Interviewer: How does a binder grip a site where acidic side chains surround an exposed hydrophobic patch?

Designer: It has to cover the greasy surface while giving the carboxylates polar partners. The target here is a secoisolariciresinol dehydrogenase-like protein from Pentapetalae, possibly one domain of it, and the binder is a nanobody. All structures and outcomes here are computed, and none comes from an experiment.

Interviewer: The target sequence is: MAATAQVLTSITRRLEGKVALITGAASGIEECTAKLFSQNGAKVVIADVQDELGLSVVEAIGPINSTYVHYDVTNEDDVKNAVDKTISI

The starting nanobody, numbered sequentially rather than by an antibody scheme, is: QVQLVESGGGLVQAGGSLRLSCAASGSIIEILLEGWYRQAPGKQRELVATIFSSGRINYADSVKGRFTISRDNAKNTVYLQMNSLKPEDTAVYYCRHYIRTETGINEYWGQGTQVTVSS

Predicted starting complex, target first:
């Protein structure tokens, strides 16, 4: 417990200034990736079809370092919108 | 296209109550998440309470049991009832929603309303 707490309090911002588009980020390994990236200073775009789960990830990360887009990989407008959102932040 | 407007802020003594409202207007297809954030001077903006379209509600630990989020879907309005207010609740309160429009799901913020709790 103490060693884990010390590691968390000393996390460096290795990804400061980076923006990551993470597809499938409402769950699984991708959700964990989004949380880890944000803990290291990245802004993350959570892209998924599962809107409530994806928005729950945004809530957990916080609005400063994350945003959500609806993303169906088979929908060209969704892909374009996700890229545009990522570039805009 | 979409506007969120907060109201109900003001000055109140510790132990008192306030009710904030956030009205959403514009070309709205669906509101997926409604909620409240606050920012005290010199601090980062923090979550206070959210309600999903499913009805699932989250509260910050610091406000559980004192604040209640609710909504009136007919008016596209979300409320924050703040009871047992403390000086530490002093902040600018913002509503923040995720709303589906014709251009997709986007984040929208209100302008903020000041809440000041005097001791």
């Amino acid at each position: 417990m103490a060693a884990t707490a010390q590691v968390l309090t000393s996390i460096t911002r290795r990804l400061e200034g980076k923006v990551a588009l993470i597809t499938g980020a409402a769950s699984g390994i991708e959700e964990c990736t989004a949380k880890l990236f944000s803990q290291n200073g990245a802004k993350v775009v959570i892209a998924d079809v599962q809107d409530e789960l994806g928005l729950s990830v945004v809530e957990a990360i916080g609005p400063i370092n994350s945003t959500y887009v609806h993303y169906d990989v088979t929908n060209e407008d969704d892909v374009k919108n996700a890229v545009d959102k990522t570039i805009s932040i | 296209q979409v506007q969120l407007v907060e109201s109900g802020g003001g000055l109140v003594q510790a132990g008192g109550s306030l009710r904030l409202s956030c009205a959403a207007s514009g070309s709205i297809i669906e509101i997926l998440l409604e909620g409240w954030y606050r920012q005290a001077p010199g601090k980062q903006r923090e979550l206070v309470a959210t309600i999903f379209s499913s009805g699932r509600i989250n509260y910050a630990d610091s406000v559980k049991g004192r604040f209640t989020i609710s909504r009136d879907n007919a008016k596209n309005t979300v409320y924050l009832q703040m009871n047992s207010l403390k000086p530490e609740d002093t902040a600018v309160y913002y509503c923040r929603h995720y709303i589906r429009t014709e251009t997709g799901i986007n984040e929208y913020w209100g302008q903020g309303t000041q809440v000041t709790v005097s001791s």

What does the first round's F52→I + S54→T do?

Designer: In CDR2, F52 rests against the target's helical E52, L55 and S56, and S54 hydrogen-bonds to that glutamate. The pair is predicted to impair binding severely. No reliable placement emerges, so the cause is unclear.

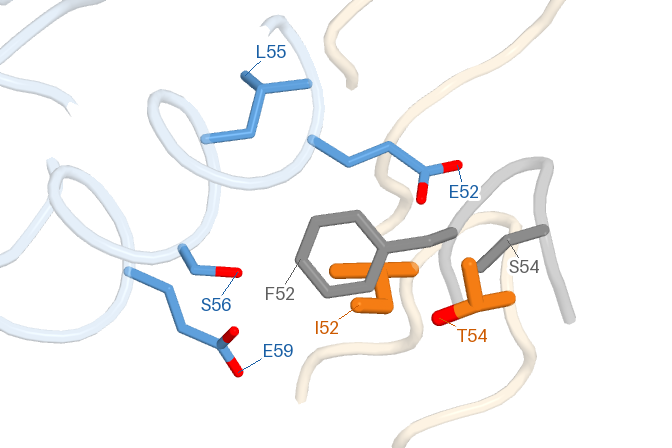
F52→I + S54→T near target E52, L55, S56 and E59, with old side chains gray, new ones orange and the target blue. Dashes in these pictures mark polar contacts in a single prediction; the description keeps to bonds found in a majority of the models.

Interviewer: And F52→Y + N106→R?

Designer: F52 covers that helix, while N106 in CDR3 hydrogen-bonds to target K85. This is predicted to be deleterious. The tyrosine keeps the ring's contacts and bonds to target E59, but R106 finds no lasting partner, perhaps repelled by the lysine. The binder also loses hydrogen bonds to target S56 and T67.

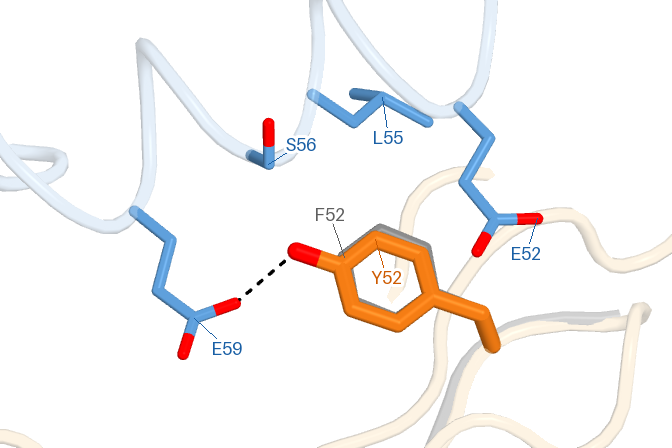
F52→Y beside target E52, L55, S56 and E59.

Interviewer: What about R56→Y + E107→D?

Designer: Binder R56 forms a salt bridge with target E52 and a hydrogen bond with S56; E107 only grazes target P63. A large impairment of binding is predicted. The complex cannot be modelled confidently, though removing a positive charge beside an acidic helix is a plausible cause.

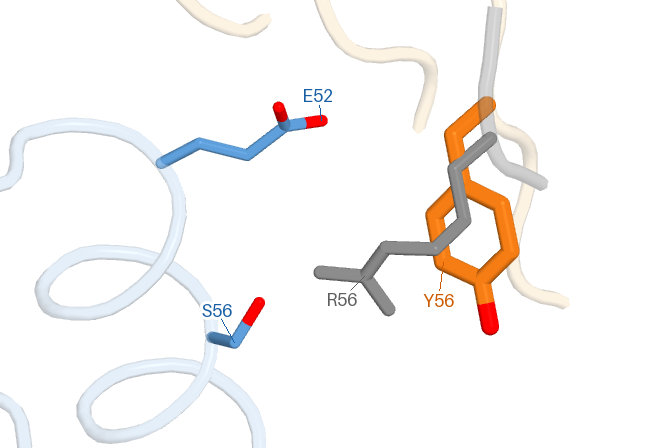
R56→Y beside target E52 and S56.

Interviewer: Next comes L33→N + Y98→F.

Designer: L33 in CDR1 touches target L55. Y98 in CDR3 lies against target L55, V58 and Y68 and hydrogen-bonds to T67. The mutations are predicted to be neutral, and the working design stays. F98 keeps the hydrophobic contacts without the bond, and N33 merely brushes L55, suggesting that neither lost interaction is essential here.

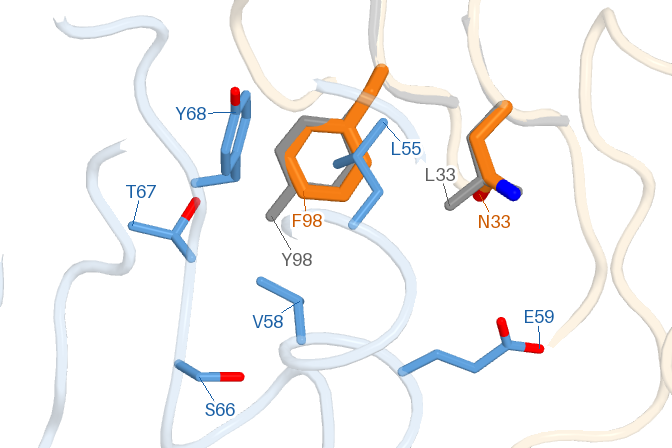
L33→N + Y98→F with target L55, V58, E59, S66, T67 and Y68.

Interviewer: How does L32→R + F52→Y fare?

Designer: L32 leans on target D51, and F52 on the same helix. Together the mutations are predicted to be strongly deleterious. Arginine beside an aspartate sounds attractive, but there is no dependable model to explain the result.

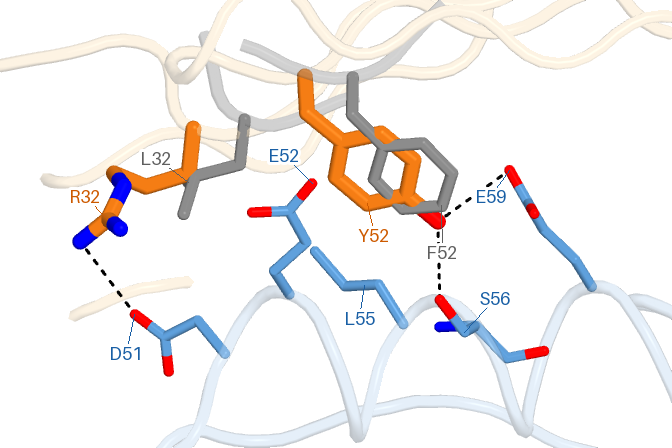
L32→R + F52→Y near target D51, E52, L55, S56 and E59.

Interviewer: And R96→Y + T103→S?

Designer: Both sit in CDR3, with R96 skimming target E59 and P63, and T103 skimming N81. The pair is predicted to improve binding and becomes the working design. Y96 settles against P63, while S103 remains peripheral. Binder Y98 gains a bond to the backbone of target Y68 and leaves V58. Aromatic rings stack well on proline, which may explain the gain, although neither mutation is tested alone.

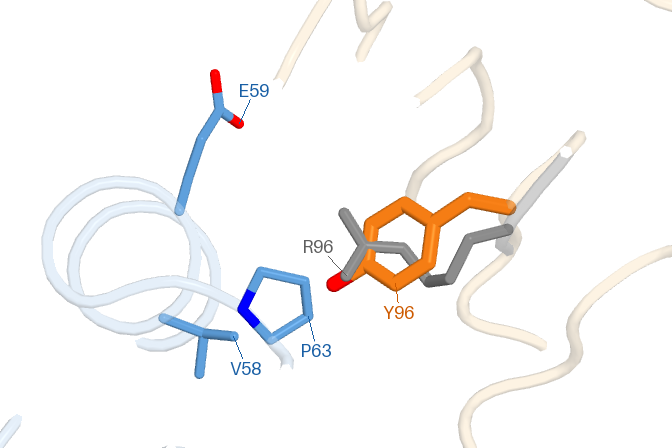
R96→Y with target V58, E59 and P63.

Interviewer: What happens with L32→Y + L33→T?

Designer: L32 now only brushes target D51 and L55, while L33 presses on L55. This is predicted to impair binding greatly. No credible complex results, so the contacts cannot say why.

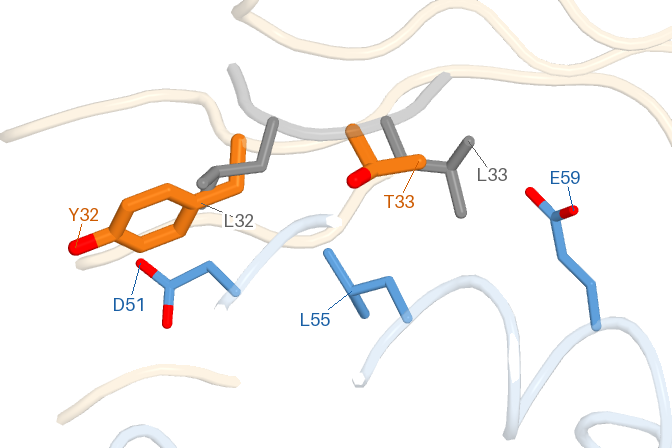
L32→Y + L33→T near target D51, L55 and E59.

Interviewer: And F52→Y + S54→K?

Designer: F52 covers target E52 and L55, and S54 bonds to the glutamate. The prediction is that this is deleterious. The tyrosine again reaches target E59, and again binder R56 loses its bond to S56. K54 lies against E52 without a salt bridge, so opposite charge alone seems a poor substitute for serine's hydrogen bond.

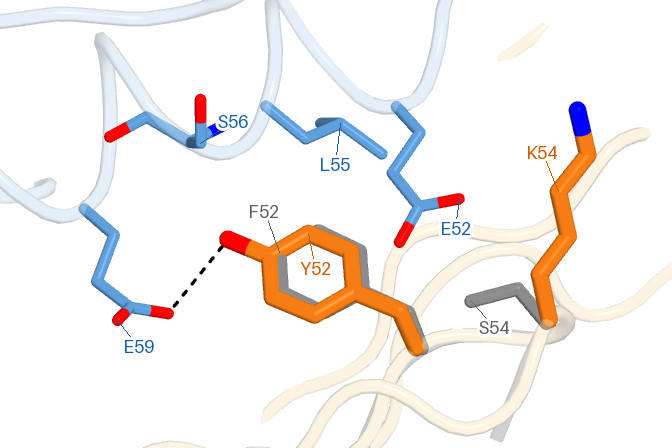
F52→Y + S54→K beside target E52, L55, S56 and E59.

Interviewer: What of Y96→I + I105→K?

Designer: Y96 sits on target P63, and I105 in CDR3 on Y68 and H70. These mutations are predicted to impair binding. Neither replacement holds a contact, and Y98 loses its hydrogen bonds, although binder E107 gains one to target T67. Isoleucine may be too short to reach the proline, and lysine too polar for the aromatic patch.

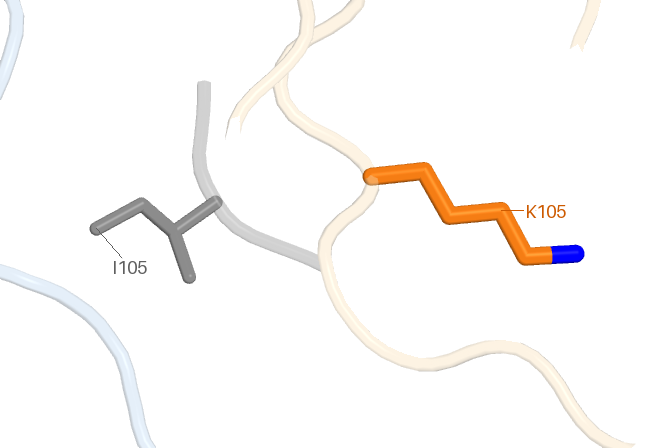
I105→K, with the old binder overlaid on the new pose.

Interviewer: Then S54→N + Y96→R?

Designer: S54 bonds to target E52, and Y96 covers P63. The pair is predicted to be highly deleterious. N54 keeps the hydrogen bond, whereas the restored arginine hardly reaches P63, and framework L47 leaves target E59. That points toward the tyrosine's value without isolating it.

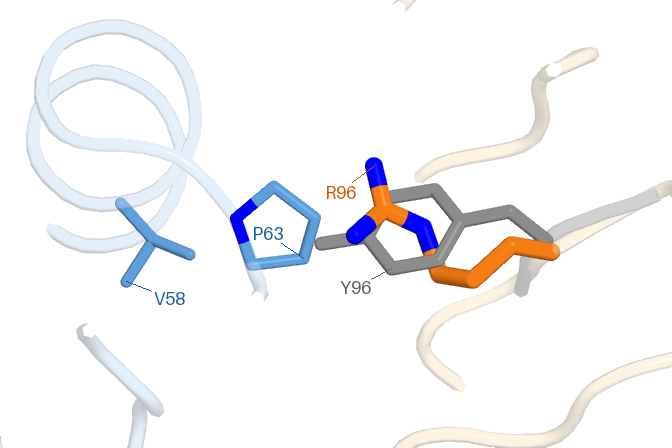
Y96→R with target V58 and P63.

Interviewer: How about F52→I + Y98→F?

Designer: F52 spans target E52 and L55. Y98 touches L55 and Y68 and bonds to T67 and the Y68 backbone. Here the mutations are predicted to impair binding. I52 misses L55, F98 makes only nonpolar contacts, and binder N58 lets go of target E59, though R56 gains a salt bridge there. Since F98 is tolerated in an earlier pair, I suspect the lost ring at 52.

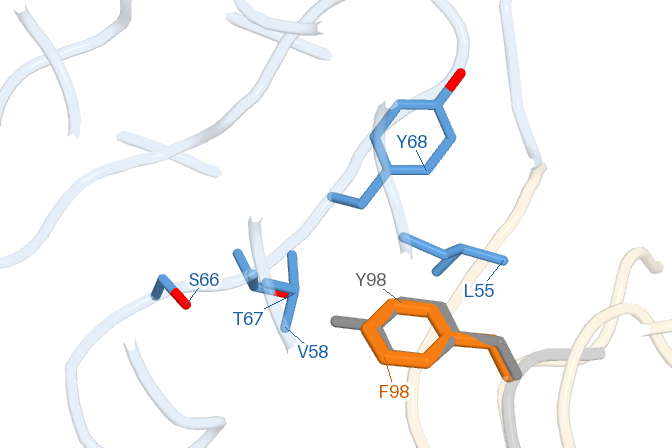
Y98→F with target L55, V58, S66, T67 and Y68.

Interviewer: And L33→I + Y98→G?

Designer: Both old residues touch target L55, and Y98 also engages T67 and Y68. This is predicted to be beneficial, and the pair joins the working design. I33 stays on L55, while G98 has no stable contact. Binder L32 closes onto L55, and I105 reaches target D51 and bonds to K85 through its backbone. Removing the bulky ring may let the loops reseat, but the isoleucine could contribute too.

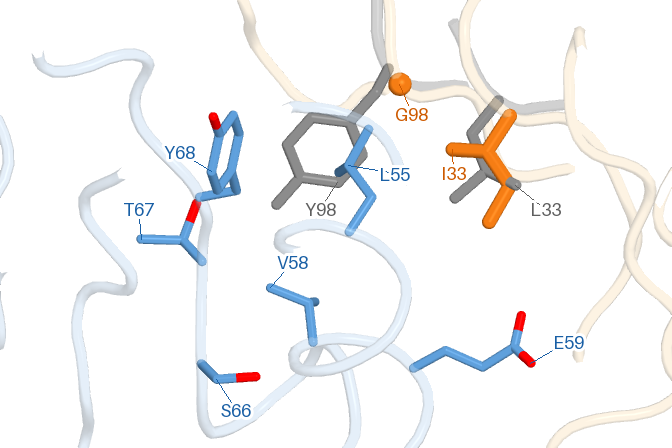
L33→I + Y98→G with target L55, V58, E59, S66, T67 and Y68.

Interviewer: What does F52→I + Y96→P do?

Designer: F52 lies across target E52, L55 and S56, and Y96 on P63. Binding is predicted to be badly impaired. No trustworthy structure emerges; losing both rings could be responsible, as could proline's backbone constraint.

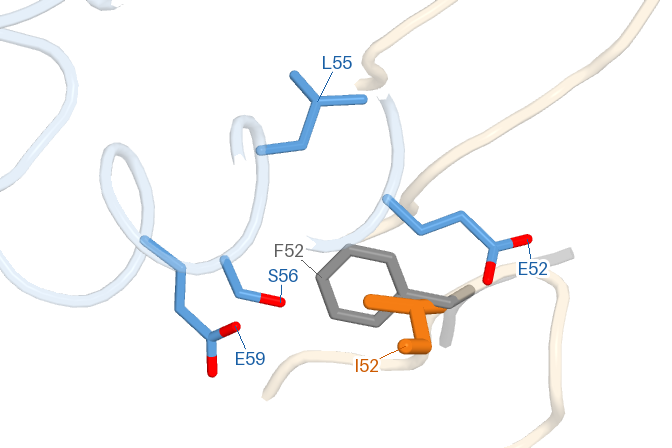
F52→I near target E52, L55, S56 and E59.

Interviewer: And S54→G + E107→R?

Designer: S54 bonds to target E52, while E107 now bonds to target T67 and the Y68 backbone. The change is predicted to be markedly deleterious. R107 makes extensive contact with target V58, P63, S66 and T67, but glycine scarcely meets E52, and binder I105 and N106 both release K85. The new contacts apparently fail to repay those hydrogen bonds.

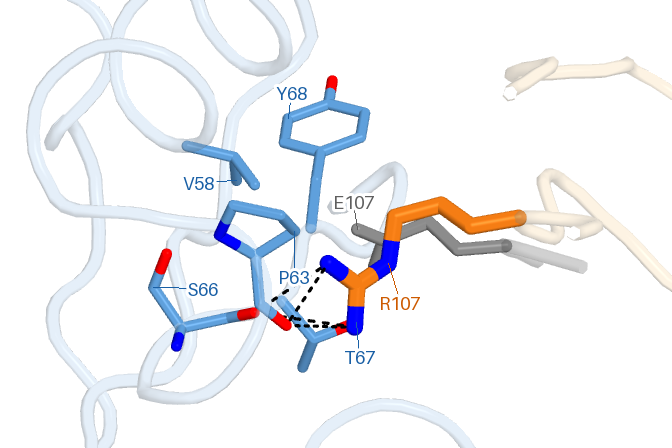
E107→R with target V58, P63, S66, T67 and Y68.

Interviewer: What about F52→R + S54→Y?

Designer: F52 covers the helix, and S54 bonds to target E52. This is predicted to impair binding sharply. R52 bonds to target S56 and forms a salt bridge with E59, but abandons L55. Y54 rests on E52, whose hydrogen bond passes to binder S53. The added charge probably cannot replace the hydrophobic cover.

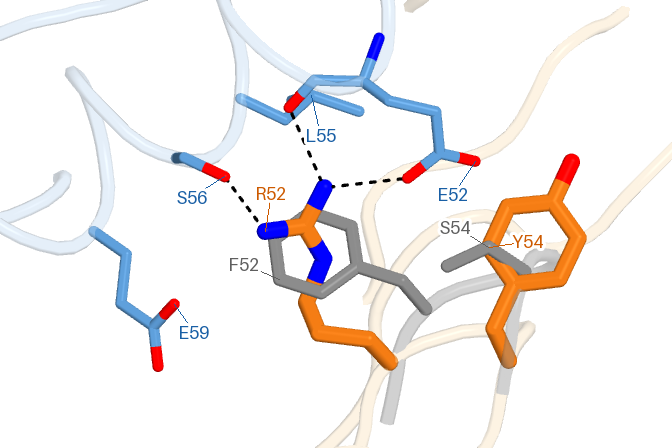
F52→R + S54→Y beside target E52, L55, S56 and E59.

Interviewer: And S53→T + S54→D?

Designer: S53 grazes target E52, and S54 bonds to it. These mutations are predicted to be deleterious. T53 stays marginal, but D54 and binder E30 both end up near that glutamate, making repulsion a likely cause. Binder F52 slips off E52, and I105 loses its bond to target K85.

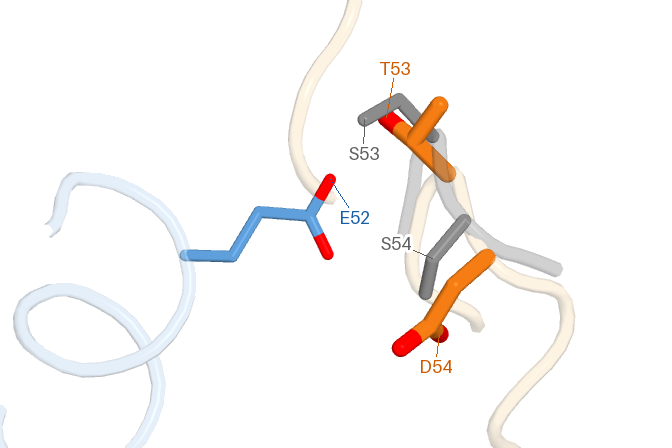
S53→T + S54→D beside target E52.

Interviewer: Which design comes out best overall?

Designer: The one carrying L33→I + R96→Y + Y98→G + T103→S. It is predicted to improve binding greatly over the start, with moderate confidence in the modelled interface.

Its sequence is: QVQLVESGGGLVQAGGSLRLSCAASGSIIEILIEGWYRQAPGKQRELVATIFSSGRINYADSVKGRFTISRDNAKNTVYLQMNSLKPEDTAVYYCYHGIRTESGINEYWGQGTQVTVSS

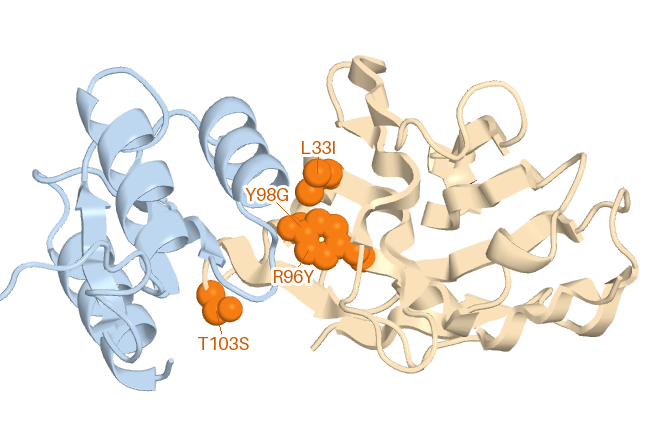
The final complex, with the target pale blue, the binder pale orange and the changed side chains as orange spheres.

Interviewer: So what does this target want?

Designer: The predictions favor hydrophobic cover for target L55 from binder L32, I33 and F52, aromatic rings around target P63 from Y37, Y96 and W109, and I105 against target Y68. Glycine at binder position 98 suits this arrangement, at least alongside I33.

Around that core, they favor polar partners: binder S54 and R56 for target E52, T50 and N58 for target E59, R100 for target D51, N106 for target K85, and E107 for target T67. They disfavor an acid near target E52, replacing binder F52, S54 or Y96, and positive charges added at the cost of existing contacts. Because the mutations all come in pairs, these preferences for individual positions remain inferences.